# Minibinder swaps against an AraC effector-binding domain

The target is an AraC effector-binding domain-containing protein from Spirochaetota.

Target sequence: MGEYQVTVKSLNPVSVIFKEKTGPYWELGELFQECFAWAAKNSSELVGAIMAIYYDNPKDTPVEKCRAAVCVPVKNETNATEGFQKMVLSHNASAQVTYKGPYYAAEKMKAYQALRDWIAKNSEYTLAENFLIEAYLNSPVNTKEEDLITEISIPIKKK

Starting binder: SIKEFFKSLEDILNEEALKVVKEVYNLLDPEDKESFIKYIKEFIKDKKNSSDSSSEISAQAQQGALIYFLFLLR

Structure prediction before any mutation:
């Protein structure tokens, strides 16, 4: 029995308030903190989970040039404030796994491995975009580390 | 030489962070191990004169290693 189940999900377009950062992915802590704080302050505007989008593979891109965005899904009419920008996210299908536990624990690699195994075995889909997505389905502000839920998504397309 | 490198990290990273770095390294295909070690060396160099706490540096190493591993699944 596999511990993690991979699902395929199509995503409808969604408006997001976001900030981007260029630089090493290990320096994203402040950006996450800003986005979670904005979301807590503006909770009535939210329509989905906060997401991180990682655009660049650090194998191929110097660490100082790696780009990431942290995005807060909001109602279409919600305006950007406090130095945030706004855009519409529209994605192809994604292959997804759900991980429960601390954000930085070694156990999370098992979720990543399940996704890799599924991609290697499936005959219908191939990888689409270069970027990778993590969605944080609950908040670390009011949730114990062991109960945190992260949805890990890799864009795919039909072959 | 890889044993000496990981031993040198014990002075910088807590046990949990070192475990993650080692596990990523062990799970990588041989052709990717050298580039990952270069990436970790860039992290260490970046943190040499950092004012961040020891726990912050360890969390950053874990985050960086996990995101690196995530991209290699593509």
């Amino acid at each position: 029995m596999g511990e993690y189940q991979v699902t395929v999900k199509s995503l409808n377009p969604v408006s997001v308030i976001f900030k981007e950062k260029t630089g090493p992915y290990w320096e994203l802590g402040e950006l996450f903190q800003e986005c979670f704080a904005w979301a807590a302050k503006n909770s009535s505007e939210l329509v989905g989970a906060i997401m991180a989008i990682y655009y660049d593979n650090p194998k191929d891109t110097p660490v100082e040039k790696c780009r990431a965005a942290v995005c807060v899904p909001v109602k279409n009419e919600t305006n950007a404030t406090e130095g945030f920008q706004k855009m519409v996210l529209s994605h192809n299908a994604s292959a997804q796994v759900t991980y429960k536990g601390p954000y930085y624990a070694a156990e999370k690699m098992k979720a990543y491995q399940a996704l890799r195994d599924w991609i290697a075995k499936n005959s219908e889909y191939t990888l689409a975009e270069n970027f990778l997505i993590e969605a944080y389905l609950n908040s670390p502000v009011n949730t114990k580390e062991e109960d945190l839920i992260t949805e890990i998504s890799i864009p795919i397309k039909k072959k | 030489s890889i044993k000496e490198f990981f031993k040198s990290l014990e002075d910088i990273l807590n046990e949990e962070a070192l475990k993650v770095v080692k596990e990523v390294y062990n799970l990588l295909d041989p052709e990717d191990k050298e580039s990952f070690i270069k990436y970790i060396k860039e992290f260490i160099k970046d943190k040499k004169n950092s004012s961040d706490s020891s726990s912050e540096i360890s969390a950053q190493a874990q985050q960086g290693a996990l995101i690196y591993f995530l991209f290699l699944l593509r």

All structures and effects on binding here are a model's predictions, not measurements.

## The binder's fourth helix

Trial 1 swaps Y68F/F71M into the binder, and the interaction with the target is predicted to be strengthened. F68 lies against the target's P58 and K59 as the tyrosine did, so the hydroxyl seems dispensable. M71 gives up the target's Y25, keeps Y54, D56, N57, P58 and L132, and adds a backbone hydrogen bond to N57. A flexible methionine may settle more easily against this loop, though the two swaps cannot be separated. The pair becomes the baseline.

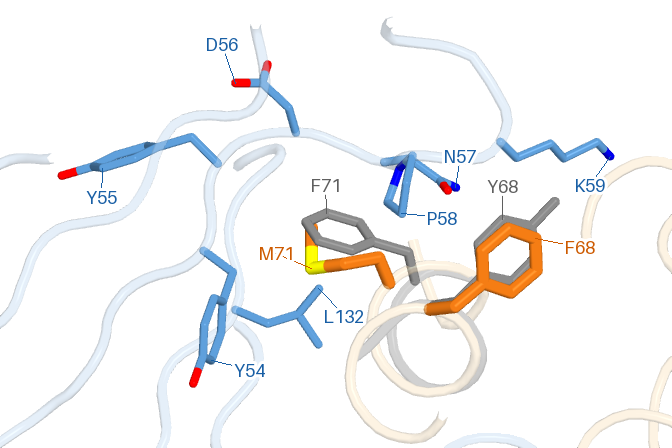
F71M and Y68F beside target Y54, N57, P58, K59 and L132, with old side chains gray, new ones orange and target residues blue. These views use one predicted model apiece and draw its polar contacts as dashes; only those that persist from model to model count as bonds in the text.

In trial 2, the Q62I/G64I/L73A mutant is expected to bind more avidly than the baseline. I62 stays against the target's Y104 but loses glutamine's hydrogen bond to its backbone. Where glycine only grazed the target's W26, I64 rests on both Y25 and W26. A73 keeps the target's R116 and releases L115 and L132. Covering aromatic surface while replacing a helix-loosening glycine plausibly helps, but no swap is tested alone. All three carry forward.

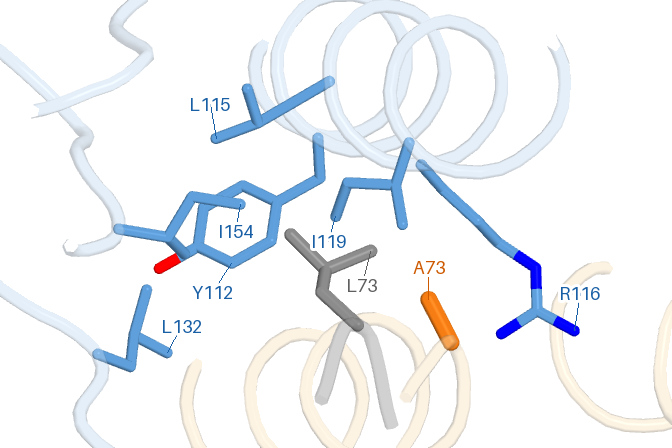
L73A near target L115, R116 and L132.

Trial 3, F69Y/L70A, has a predicted effect that is neutral for binding. Y69 keeps the phenylalanine's contacts with the target's M109, Y112, Q113 and R116, and its hydroxyl finds no new partner. A70 still meets the target's Y112 and L132 but no longer reaches L115 or R116. The large leucine therefore appears optional, at least alongside Y69. The baseline stays.

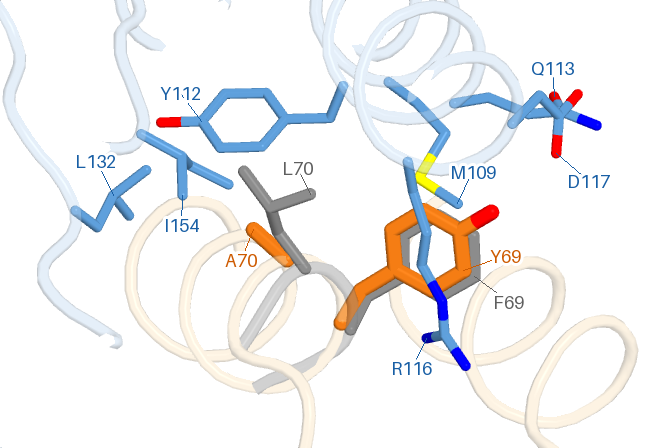
F69Y and L70A among target M109, Y112, Q113, R116 and L132.

## The third helix and the binder's C-terminal end

In trial 4, the E42Q/D46G/I67V variant is predicted to preserve the interaction. Q42 makes firmer contact with the target's V63. G46 loses aspartate's contact and hydrogen bond with the target's W26, but also removes a negative charge near the target's E27, so these effects may cancel. The shorter V67 still reaches the target's Y25, Y54 and L132. None of the swaps is kept.

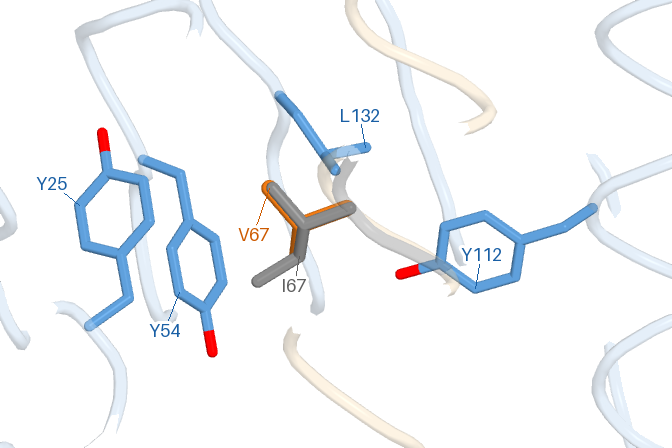
I67V beside target Y25, Y54 and L132.

The S35E/E42L/L72S mutant of trial 5 is expected to bind more tightly than the baseline. L42 sits against the target's V63, a nonpolar partner that glutamate only brushed. E35, like the serine, hardly meets the target's K59. S72 gives up leucine's contact with K59 and just skims the target's N57, K59 and R116. A small polar residue may suit those polar surroundings, but the contacts do not clearly explain the gain. This becomes the baseline.

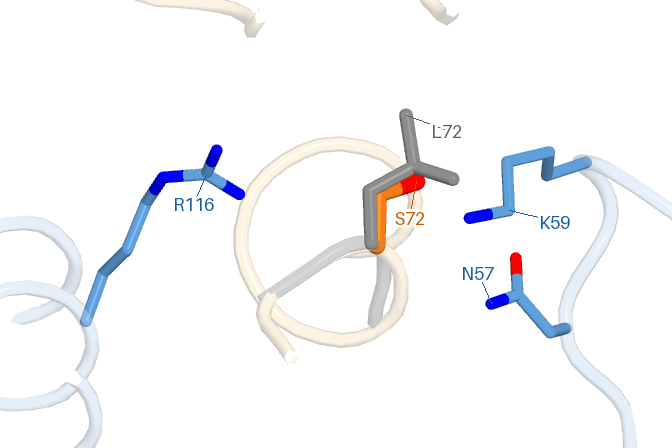
L72S near target N57, K59 and R116.

Trial 6, L28D/E35Q/S72Q, is computed to be neutral for binding. Q72 hydrogen-bonds to the target's N57, and both new glutamines lean on its K59. D28 loses leucine's faint contact with the target's R116, and the salt bridge from binder D29 to R116 disappears. Gains and losses at these polar positions may balance, and the baseline is unchanged.

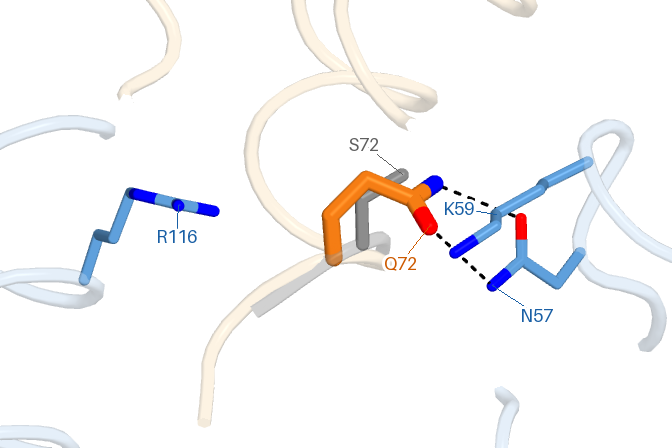
S72Q near target N57, K59 and R116.

With L42E/A59E/L70I in trial 7, the modelled interaction is preserved. Restoring E42 loosens the contact with the target's V63, which suggests that L42 is not essential. E59 meets the target's Y104 as alanine did. I70 keeps the target's Y112, L115 and R116 and trades I154 for L132. Binder Q63, which in the baseline hydrogen-bonds to the target's K108, Y112 and E134, loses the Y112 bond at no evident net cost. The swaps are set aside.

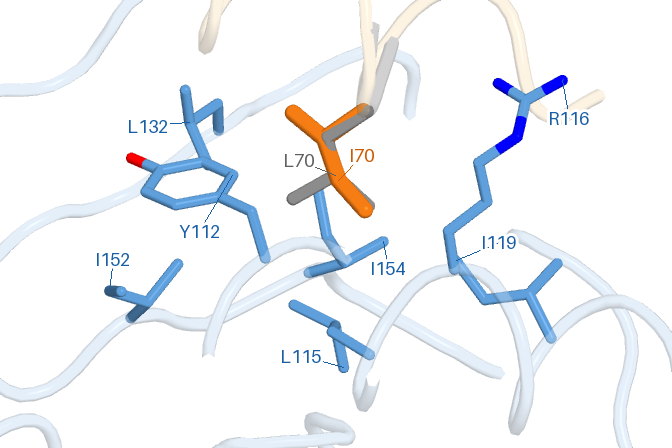
L70I among target Y112, L115, R116, L132 and I154.

In trial 8, the L66V/R74K mutant is predicted to bind about as well as the baseline. V66 holds the target's M109 and Y112 but falls short of K108. K74 grazes the target's I119 and no longer places a positive charge beside its K59, as arginine did. Binder Q63 again loses its bond to Y112. A smaller hydrophobic side chain seems sufficient at 66, but the baseline stays.

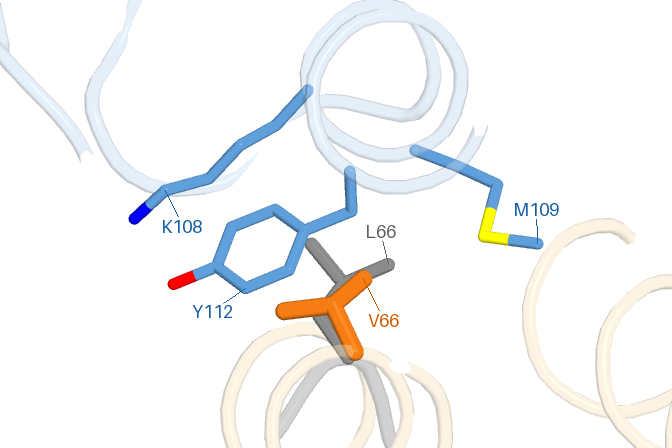
L66V beside target K108, M109 and Y112.

## Around the target's W26 and Y104

Trial 9, E23S/F43E/Q63V, has a predicted effect that is strongly unfavorable for binding. V63 touches the target's Y104 and M109, but cannot make glutamine's hydrogen bonds to K108, Y112 and E134. E43 puts a charge against the target's W26 in place of an aromatic ring, and S23 largely withdraws from its M109. The binder shifts, and its Y39 leaves W26. Any of the three swaps could contribute, and none is kept.

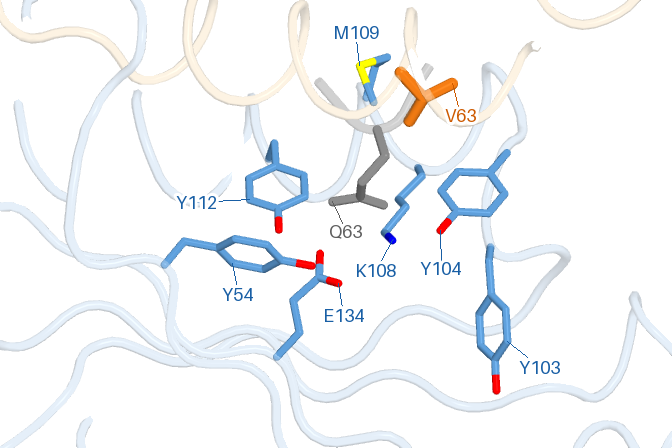
Q63V among target Y104, K108, M109, Y112 and E134.

In trial 10, the E16M/D32W/Q63W variant has a greatly weakened predicted interaction. W63 reaches the target's Y25, L28, F32, Y54 and Y104 and hydrogen-bonds to Y54, yet abandons glutamine's polar partners. M16 exchanges a hydrogen bond to the backbone of the target's A106 for contact with A105. W32 still touches the target's K59 but cannot form a salt bridge. The added nonpolar contact apparently fails to repay the lost polar bonds, so the baseline stands.

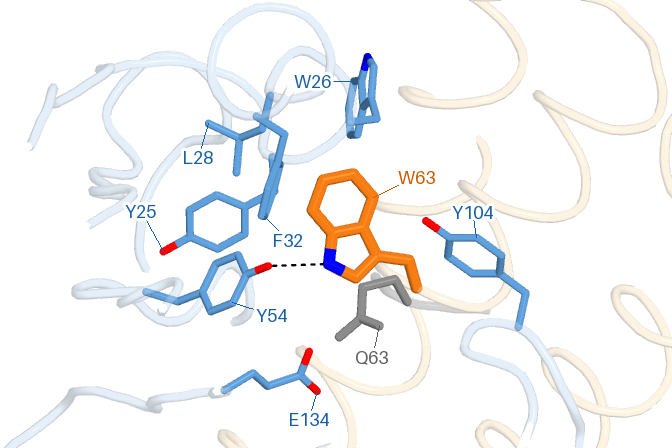
Q63W among target Y25, L28, F32, Y54 and Y104.

The Q63V/R74H mutant of trial 11 is expected to bind far less avidly than the baseline. V63 again meets the target's Y104 and M109 without any hydrogen bond, while H74 only brushes its R116. Since lysine was tolerated at 74 in trial 8, valine is the likelier cause. It probably leaves the target's charged K108 and E134 covered but without a partner from the binder. Both swaps are dropped.

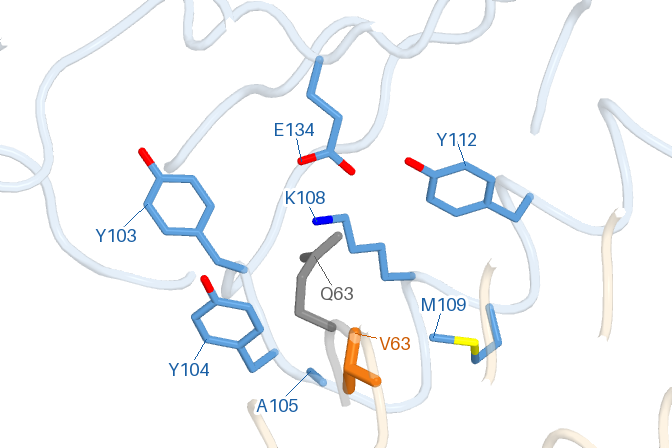
Q63V beside target Y104, K108, M109, Y112 and E134.

Trial 12, K47I/I64W, is computed to be strongly unfavorable for binding. I47 touches the target's W26 as lysine did. W64 keeps the target's Y25 and W26, adds Y54 and hydrogen-bonds to Y104, but the binder moves. Its E16 loses the target's A106, its E23 loses M109, and D32 replaces D29 in the salt bridge to R116. Tryptophan may be too bulky for the space isoleucine fills, although K47I could share the blame. The baseline is retained.

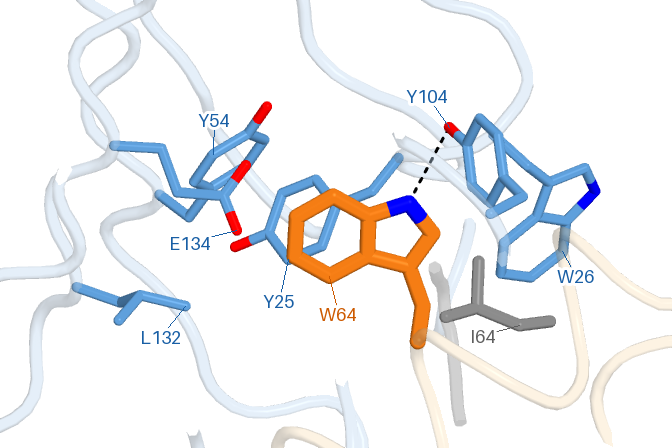
I64W among target Y25, W26, Y54 and Y104.

## The fourth helix and its flanking contacts

In the E16A/K47T/F68I variant of trial 13, the predicted interaction is much weakened. A16 loses the hydrogen bond to the backbone of the target's A106, and T47 no longer reaches its W26. I68 keeps the target's P58 but loses K59, which the phenylalanine ring also covered. Elsewhere, binder E23 leaves the target's M109 and binder Q63 loses its bond to Y112. Several modest losses may add up, and nothing carries forward.

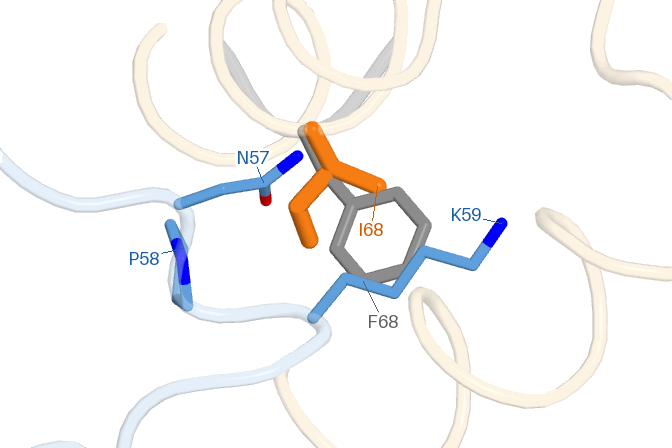
F68I beside target N57, P58 and K59.

In trial 14, the E35Q/I67L/R74I mutant is expected to bind much as the baseline does. L67 keeps the target's Y25 and Y54 but loses L132, and Q35 remains only loosely near its K59. I74 removes the charge beside K59 and settles against the target's L127, N130 and I154. That extra contact brings no net gain, perhaps because the chain's last residue is mobile. The baseline stays.

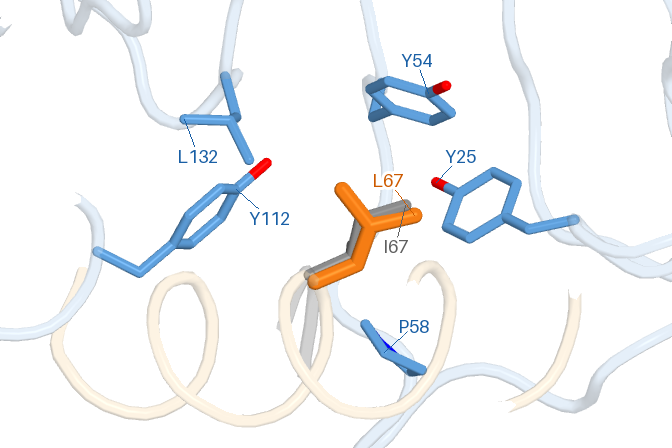
I67L near target Y25, Y54 and L132.

Trial 15, K19E/E35S/M71F, has a neutral predicted effect on binding. E19 and S35 remain marginal, near the target's A106 and K59 respectively. F71 keeps methionine's contacts, including the backbone hydrogen bond to the target's N57, and adds Y54 and P58. Both 35 and 71 return to their starting residues here, so neither E35 nor M71 seems necessary in this background. These swaps are not adopted.

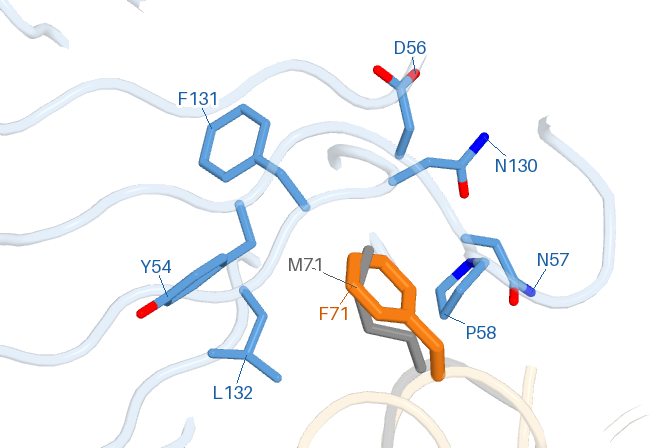
M71F among target Y54, D56, N57, P58, F131 and L132.

With L28P/L66Y/R74K in trial 16, the modelled interaction is greatly weakened. Y66 keeps the target's K108, M109 and Y112 and adds hydrogen bonds to the backbone of A105 and M109, but binder Q63 loses its bonds to K108 and Y112. P28 makes no lasting contact, and binder D29 loses its salt bridge to the target's R116. K74 grazes the target's I119, as it did harmlessly in trial 8. The tyrosine may crowd Q63, or the proline may distort the binder's loop. The baseline holds.

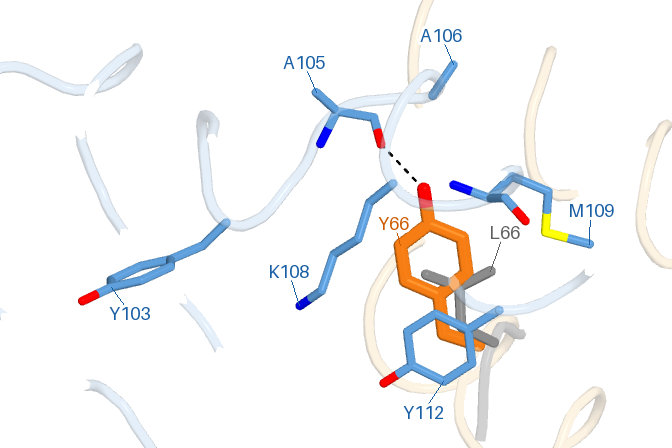
L66Y among target A105, K108, M109 and Y112.

## What this target wants

The best design comes from trial 5 and carries S35E/E42L/Q62I/G64I/Y68F/F71M/L72S/L73A. It is predicted to bind far better than the starting binder, with a confidently modelled interface.

Final binder: SIKEFFKSLEDILNEEALKVVKEVYNLLDPEDKEEFIKYIKLFIKDKKNSSDSSSEISAQAIQIALIFFLMSAR

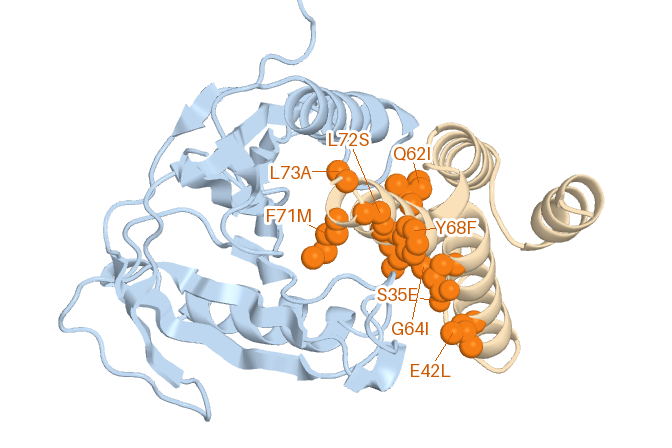
The whole final complex, with the target pale blue, the binder pale orange and side chains that differ from the start as orange spheres.

The predictions favor a largely hydrophobic fourth helix with glutamine at binder position 63, hydrogen-bonded to the target's K108, Y112 and E134. Every variant replacing that glutamine fares far worse, though each carries other swaps too.

Around it, they favor moderate aliphatic side chains: isoleucine at 64 against the target's Y25 and W26, leucine or valine at 66 against M109 and Y112, and isoleucine, valine or leucine at 67 against Y25 and Y54. Aromatic rings suit 68, over the target's P58 and K59, and 69, along its M109 to R116 stretch. Position 71 takes methionine or phenylalanine, while 35, 42, 70 and 74 appear tolerant.

On the flanks, the favored designs keep binder Y39, F43 and K47 against the target's W26, E16 bonded to A106, and D32 paired with K59. The predictions argue against nonpolar replacements at 63 and, less certainly, against large aromatics at 64 or 66, proline at 28, and trimming several flanking contacts at once. New contacts seem to offer little when they displace the polar bonds or shift the binder.